User: How can a binder cover a mostly helical surface where greasy side chains lie among polar and charged ones? The target is YdfH, a putative HTH-type transcriptional regulator from Gammaproteobacteria.

Target sequence: MLKVERPKTLKENALESLRDAITSNLFKPGDRLVERTLCESMGVSRTVVRECIRHLESERLVIGIPNSGFVVASISPEEVKEIYDIRALLECSAVGECCKRATPEVIKELYQIHKGIAASLKNNDVNQGLRLTTQFYELIFATAEKHVSWDLVEQLNSRISRLRGLTLNTLGRKTSGPLDLLLIVKAMEEKDEAKAVDLCAQHLKEACELAMSVDQGVKNEIRAI

Starting 63-residue minibinder: GMTEKEIVEAMKELVARYPDNPELKKMFRLFMRMYRRGEATLKELEFALILLKNNVKSLDAAQ

Co-folded model of the target and the binder:
């Protein structure tokens, strides 16, 4: 059954906007999500805000703090490393299989998505860049026919995108990141599976090192232990 | 982060895409009023830009 795109509901737009604010690091770890303020800002009911916060909590972007309400979560160094280990296993496998299966039409689409990523980041539209990067990998996994693997990646996608957004604060990463994706697509076009997989693995190793080193902007308050 | 000028210009461009849509104009006016009164921070104004972008994206998809 083909998916038919429809206009998003008020709740869906509110949830997406809150997610975008977190994944682009506009809302930083430790920032409070106050229901009344969000109701006023988004023009939505308290019920809608509550539902958005619960969904963000299920994505591990937000946590409840006893007596403090809800705050934007941080991602521990151990969790970062584990997420990148999972990404390396699943993404390299999908890149290899995509390289075997990709038609010229798929390669053209990957180039188009890559161009959109690069243009978005050049214009400092981080959220669009992150969204298109998710689409880039979604196409790779779909072409690879790795749907169960994609379901697993999708469960982590909010945290993956947030980590990806954090690394973009490193000087030159808005250029070097898209270049890495371009080189992977070129290797796929050349039908060089070993090269495509190696480029993917190296990209993830570099991304992990950057993600481990970036300051998440955690507020200096209750975290002094 | 974006400057106030960059945020406001981006919001104006989004609203102009749908000049006959009263909800986009209402959103823009509300956030600008809150900001000018000191009831919203620059960070909250940038969040308003994100909200507006996503609403415009939904309108584009409905075309």
């Amino acid at each position: 059954m083909l998916k038919v795109e429809r206009p998003k509901t008020l709740k869906e737009n509110a949830l997406e906007s809150l997610r975008d604010a977190i994944t682009s690091n506009l809302f930083k770890p430790g920032d409070r999500l106050v229901e009344r303020t969000l109701c006023e800002s988004m023009g939505v009911s308290r019920t809608v805000v509550r539902e958005c916060i619960r969904h963000l909590e299920s994505e591990r972007l937000v946590i409840g703090i006893p007596n403090s309400g809800f705050v934007v979560a941080s991602i521990s160094p151990e969790e970062v490393k584990e997420i990148y280990d999972i990404r390396a296993l699943l993404e390299c496998s999908a890149v290899g299989e995509c390289c075997k299966r990709a038609t010229p039409e798929v390669i053209k689409e990957l180039y188009q998505i890559h161009k959109g990523i690069a243009a978005s980041l050049k214009n400092n539209d981080v959220n669009q860049g992150l969204r298109l990067t998710t689409q880039f990998y979604e196409l790779i996994f779909a072409t690879a026919e790795k749907h169960v693997s994609w379901d697993l990646v999708e469960q982590l996608n909010s945290r993956i995108s947030r980590l990806r957004g954090l690394t973009l604060n490193t000087l030159g990463r808005k250029t070097s990141g898209p270049l890495d994706l371009l080189l992977i697509v070129k290797a796929m076009e050349e039908k060089d599976e070993a090269k495509a997989v190696d480029l993917c693995a190296q990209h993830l190793k570099e991304a992990c090192e950057l993600a481990m080193s970036v300051d998440q902007g955690v507020k200096n308050e209750i975290r002094a232990i | 982060g974006m400057t106030e000028k960059e945020i406001v210009e981006a919001m104006k461009e989004l609203v102009a895409r749908y000049p006959d849509n009263p909800e986009l104009k209402k959103m823009f006016r509300l956030f600008m009023r809150m900001y000018r009164r000191g009831e919203a921070t620059l960070k909250e104004l940038e969040f308003a830009l994100i909200l507006l972008k996503n609403n415009v994206k939904s309108l584009d998809a409905a075309q």

Reply: It has to bury nonpolar surface while giving partners to the polar groups it covers. All structures and binding changes here are computed, not measured. Each round mutates the best design so far.

User: Gain, loss or no change from M to R at position 34? This methionine in the binder's second helix has no steady target contact.

Reply: A large predicted gain. R34 lies against target E40 and forms a salt bridge with it, so a long, positive side chain probably puts an idle position to work. R34 is kept.

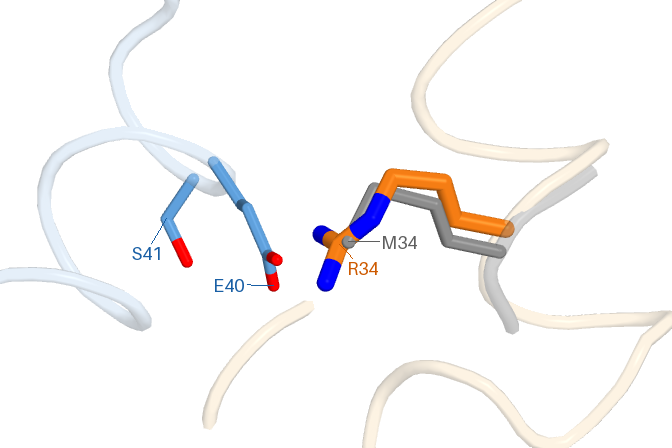
M to R at position 34 near target E40 and S41, with the old side chain gray, the new one orange and target residues blue. Dashes in these pictures mark polar contacts in a single prediction; a bond that most other predictions lack is treated as absent in the text.

User: Say whether L to F at position 51 raises binding. This third-helix leucine touches target S17 and M42.

Reply: It does in the prediction, and F51 stays. The ring keeps both contacts and adds target L10, N13 and A14, likely engaging this partly polar patch more fully.

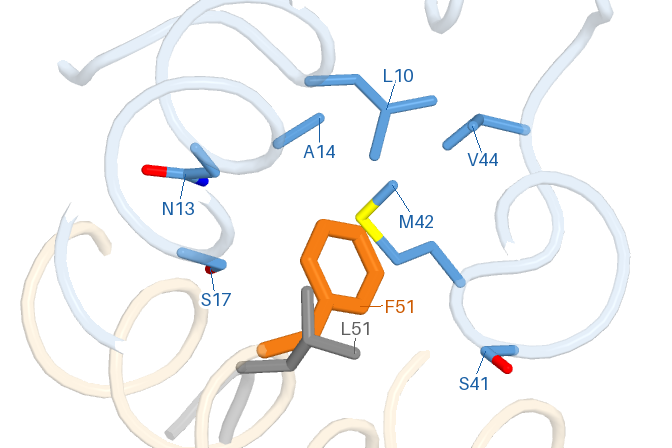
L to F at position 51, among target L10, N13, A14, S17 and M42.

User: What do A to S at position 48 and K to R at position 57 do to affinity? In the third helix, A48 grazes target S41, and K57 sits near the likewise positive target R131.

Reply: They raise predicted affinity, and both carry forward. S48 hydrogen-bonds to the backbone of target S41. R57 forms a salt bridge with target E16 and rests against R131, despite the positive charges there and on target K8. Either mutation could be responsible.

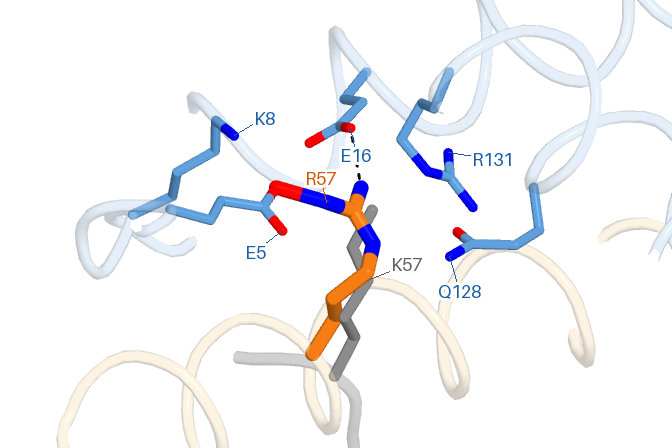
K to R at position 57, near target K8, E16 and R131.

User: Any benefit from F to M at position 31 with N to K at position 54? Second-helix F31 touches target S41 and M42, while third-helix N54 touches target E16 and hydrogen-bonds to S17 and D20.

Reply: None; predicted binding is far worse. M31 contacts target E40 and S41, K54 only brushes target E16, and the binder shifts position. The lost hydrogen bonds and ring packing may both matter.

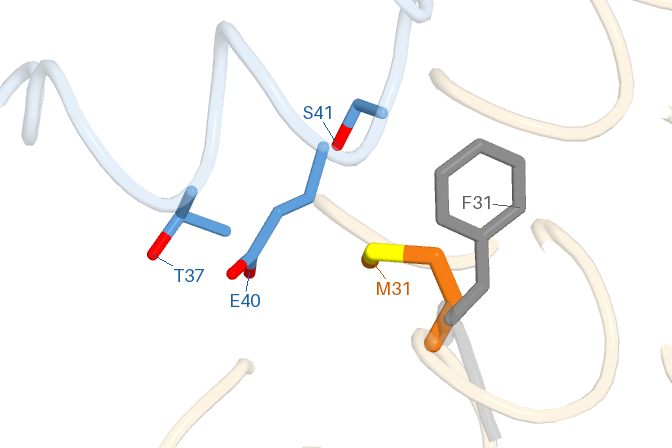
F to M at position 31 near target T37, E40 and S41, with the old binder laid onto the new pose.

User: Gain, loss or no change from F to H at position 31, replacing the ring on target S41 and M42?

Reply: A predicted loss. H31 reaches target S41 but not M42, suggesting that a smaller, more polar ring covers the methionine poorly.

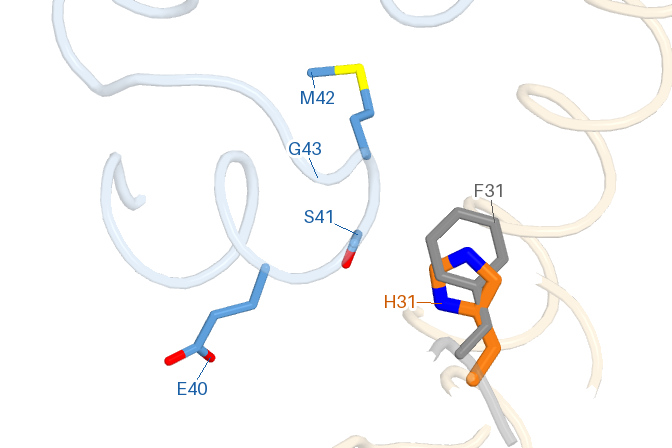
F to H at position 31, beside target S41 and M42.

User: Say whether F to L at position 31, at those same contacts, raises binding.

Reply: It doesn't; it lowers modelled binding. L31 keeps only target S41, although binder M27 now touches target M42. Being nonpolar is apparently not enough here.

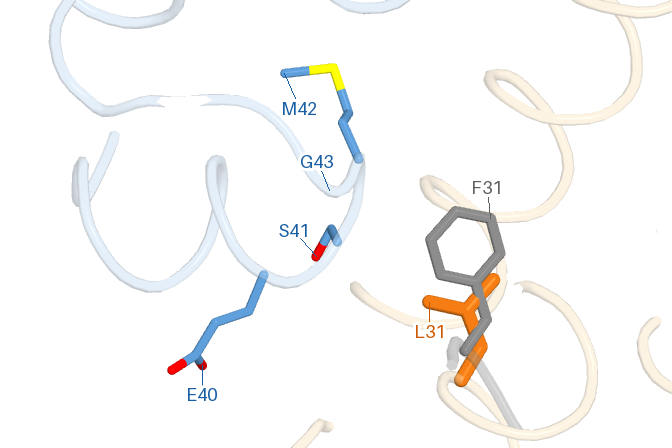
F to L at position 31, beside target S41 and M42.

User: What do F to Y at position 51 and S to M at position 58 do to affinity? F51 covers target L10, N13, A14, S17 and M42. Farther along the helix, S58 hydrogen-bonds to target N13 and the K8 backbone.

Reply: They leave predicted affinity about the same, so neither is kept. Y51 loses target L10, and M58 trades its hydrogen bonds for packing against target K8. The effects may be small or may cancel.

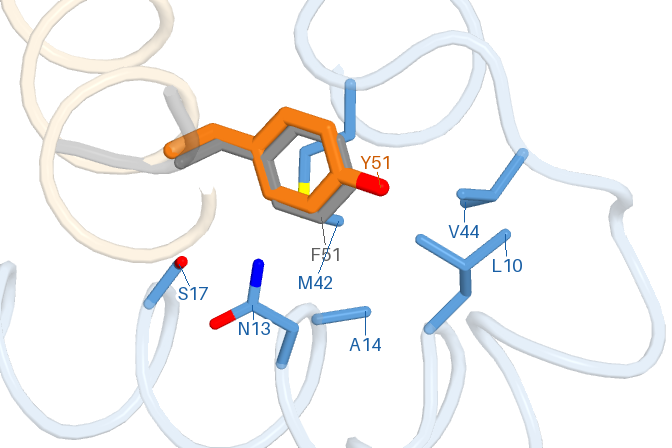
F to Y at position 51, among target L10, N13, A14, S17 and M42.

User: Any benefit from F to L at position 47? This third-helix ring touches target S17, L18, A21, F27, L38, S41 and M42.

Reply: No predicted benefit, no harm, and F47 stays. L47 retains only target F27, S41 and M42. The contacts don't explain why so much packing can go.

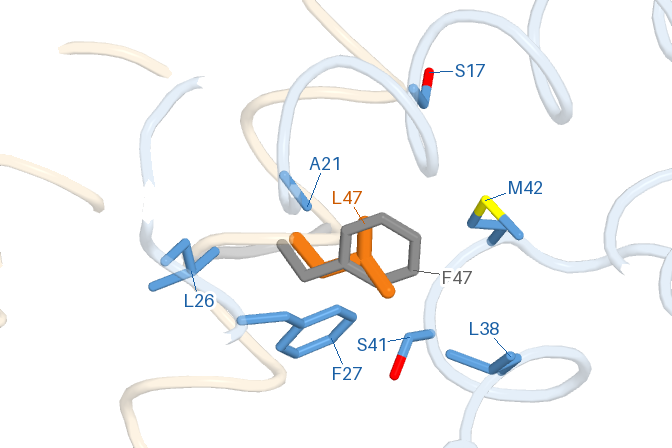
F to L at position 47, among target S17, A21, F27, S41 and M42.

User: Gain, loss or no change from I to E at position 50? This third-helix isoleucine rests on target S17 and A21.

Reply: A computed loss. E50 hydrogen-bonds to target N127 but presses against target D20. Repulsion between the acids and lost nonpolar packing probably outweigh the new bond.

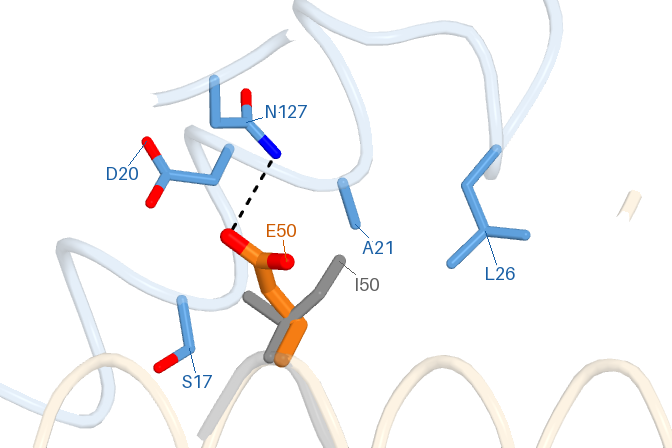
I to E at position 50, near target S17, D20, A21 and N127.

User: Say whether N to L at position 55 raises binding. This third-helix asparagine lies against target N13 and hydrogen-bonds to it.

Reply: It doesn't; predicted binding is flat, and N55 remains. L55 only skims target N13, so that hydrogen bond seems to add little, perhaps because water serves as well.

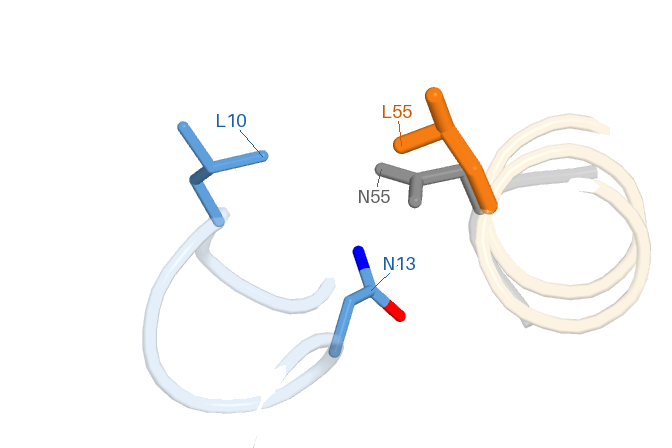
N to L at position 55, near target L10 and N13.

User: What do E to R at position 13 and N to A at position 55 do to affinity? Binder E13, in the first helix, has no lasting target contact, while N55 bonds to target N13.

Reply: They leave modelled affinity essentially alone, and neither carries forward. Binder R13 finds no steady partner, and A55 hardly reaches target N13. Again, the asparagine looks dispensable.

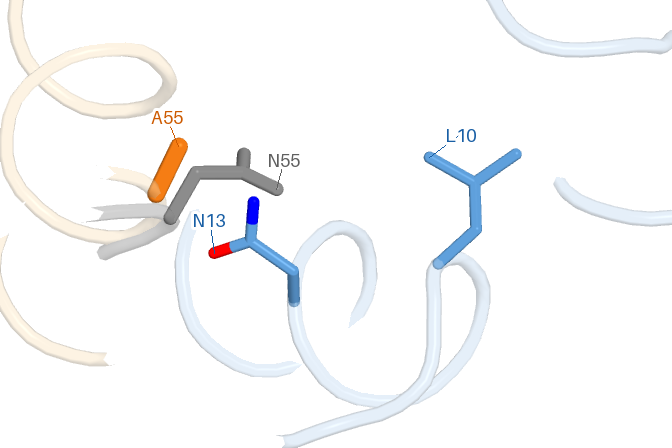
N to A at position 55, near target L10 and N13.

User: Any benefit from F to Q at position 51, giving up the ring on target L10, N13, A14, S17 and M42?

Reply: Neither benefit nor harm is predicted, so F51 stays. Q51 touches target S17 and M42, hydrogen-bonding to the serine and to the methionine's backbone. Those bonds plausibly offset the reduced packing.

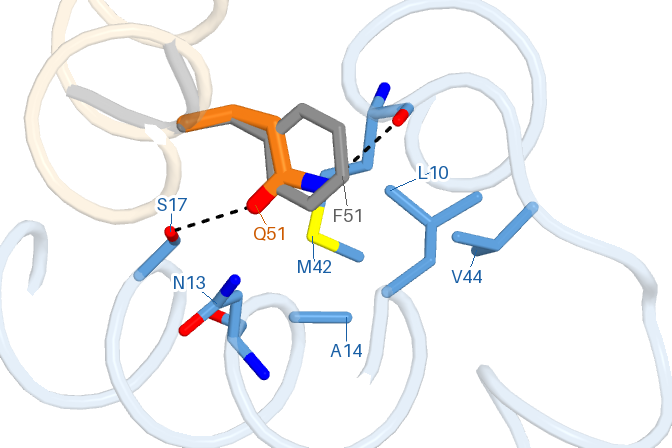
F to Q at position 51, among target L10, N13, A14, S17 and M42.

User: Gain, loss or no change from L to S at position 30 with F to L at position 31? L30 grazes target G43, and neighbouring F31 covers target S41 and M42.

Reply: A predicted loss. S30 has no stable target contact, and L31 misses target M42. Since L31 alone is also unfavorable, it could account for the result.

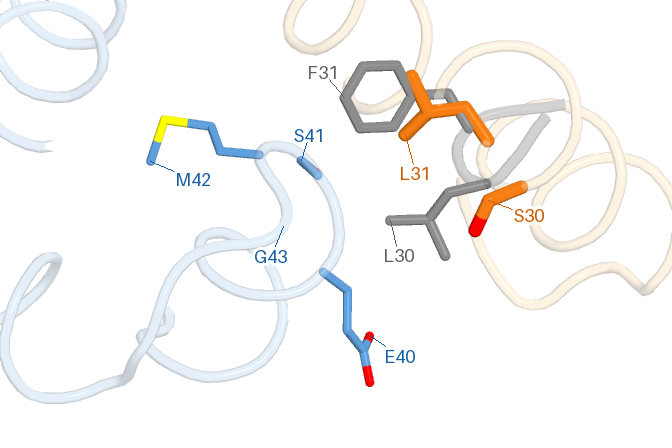
L to S at position 30 and F to L at position 31, near target S41, M42 and G43.

User: Say whether F to E at position 31 raises binding, with an acid replacing the ring on target S41 and M42.

Reply: It doesn't; expected binding falls. E31 scarcely meets target E40 and S41, and binder S48 loses its hydrogen bond. Lost packing is again the likely cause, and an acid may sit poorly near target E40.

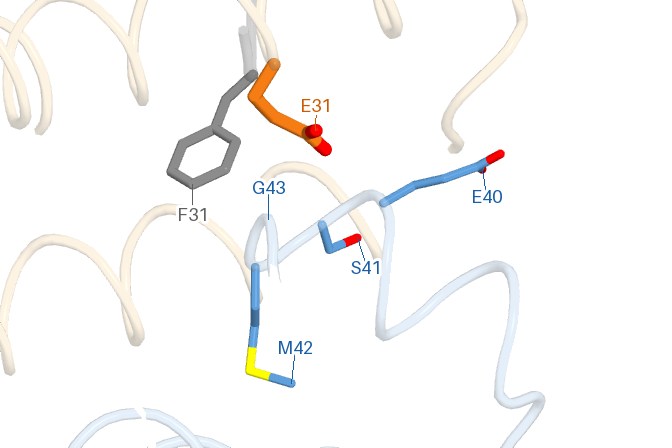
F to E at position 31, beside target E40, S41 and M42.

User: What does I to S at position 50, which touches target S17 and A21, do to affinity?

Reply: It reduces predicted affinity. S50 merely brushes target S17. With no charge introduced, the loss suggests that isoleucine's nonpolar bulk itself matters.

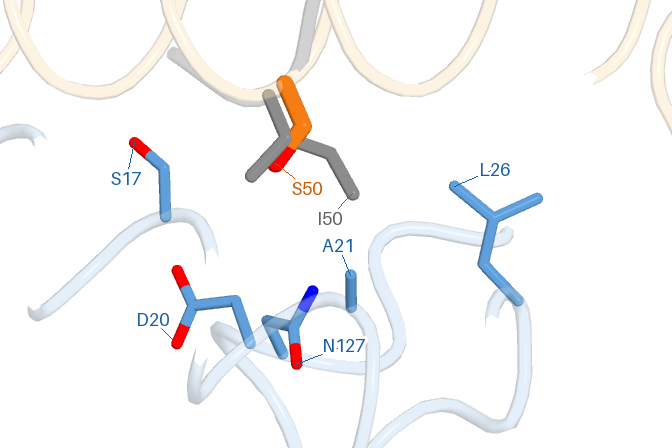
I to S at position 50, near target S17, D20 and A21.

User: Which design ranks best overall?

Reply: The one from the third round, carrying R34, S48, F51 and R57. It is predicted to bind far better than the start, with a confidently modelled interface.

Its sequence: GMTEKEIVEAMKELVARYPDNPELKKMFRLFMRRYRRGEATLKELEFSLIFLKNNVRSLDAAQ

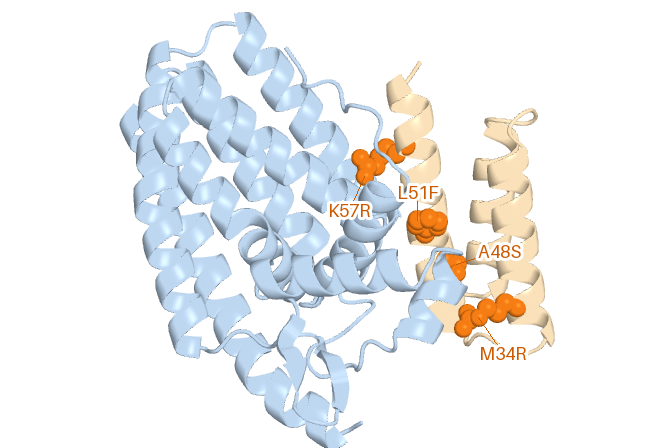
The final complex, with the target pale blue, the binder pale orange and side chains that differ from the start as orange spheres.

User: What does this target want from a binder?

Reply: The predictions favor arginine at position 34 to pair with target E40, phenylalanine at 31 over target S41 and M42, and nonpolar bulk at 50 against target S17 and A21. At 51, phenylalanine's broad packing beats leucine, and hydrogen-bonding glutamine does about as well as the ring. Binder S48 and R57 are favored as a pair. Binder N54 looks worth keeping for its hydrogen bonds, though it is never changed alone. Position 47 tolerates leucine, and 55 is permissive.

The predictions argue against histidine, leucine or glutamate at 31, against M31 combined with K54, and against a small polar or acidic side chain at 50.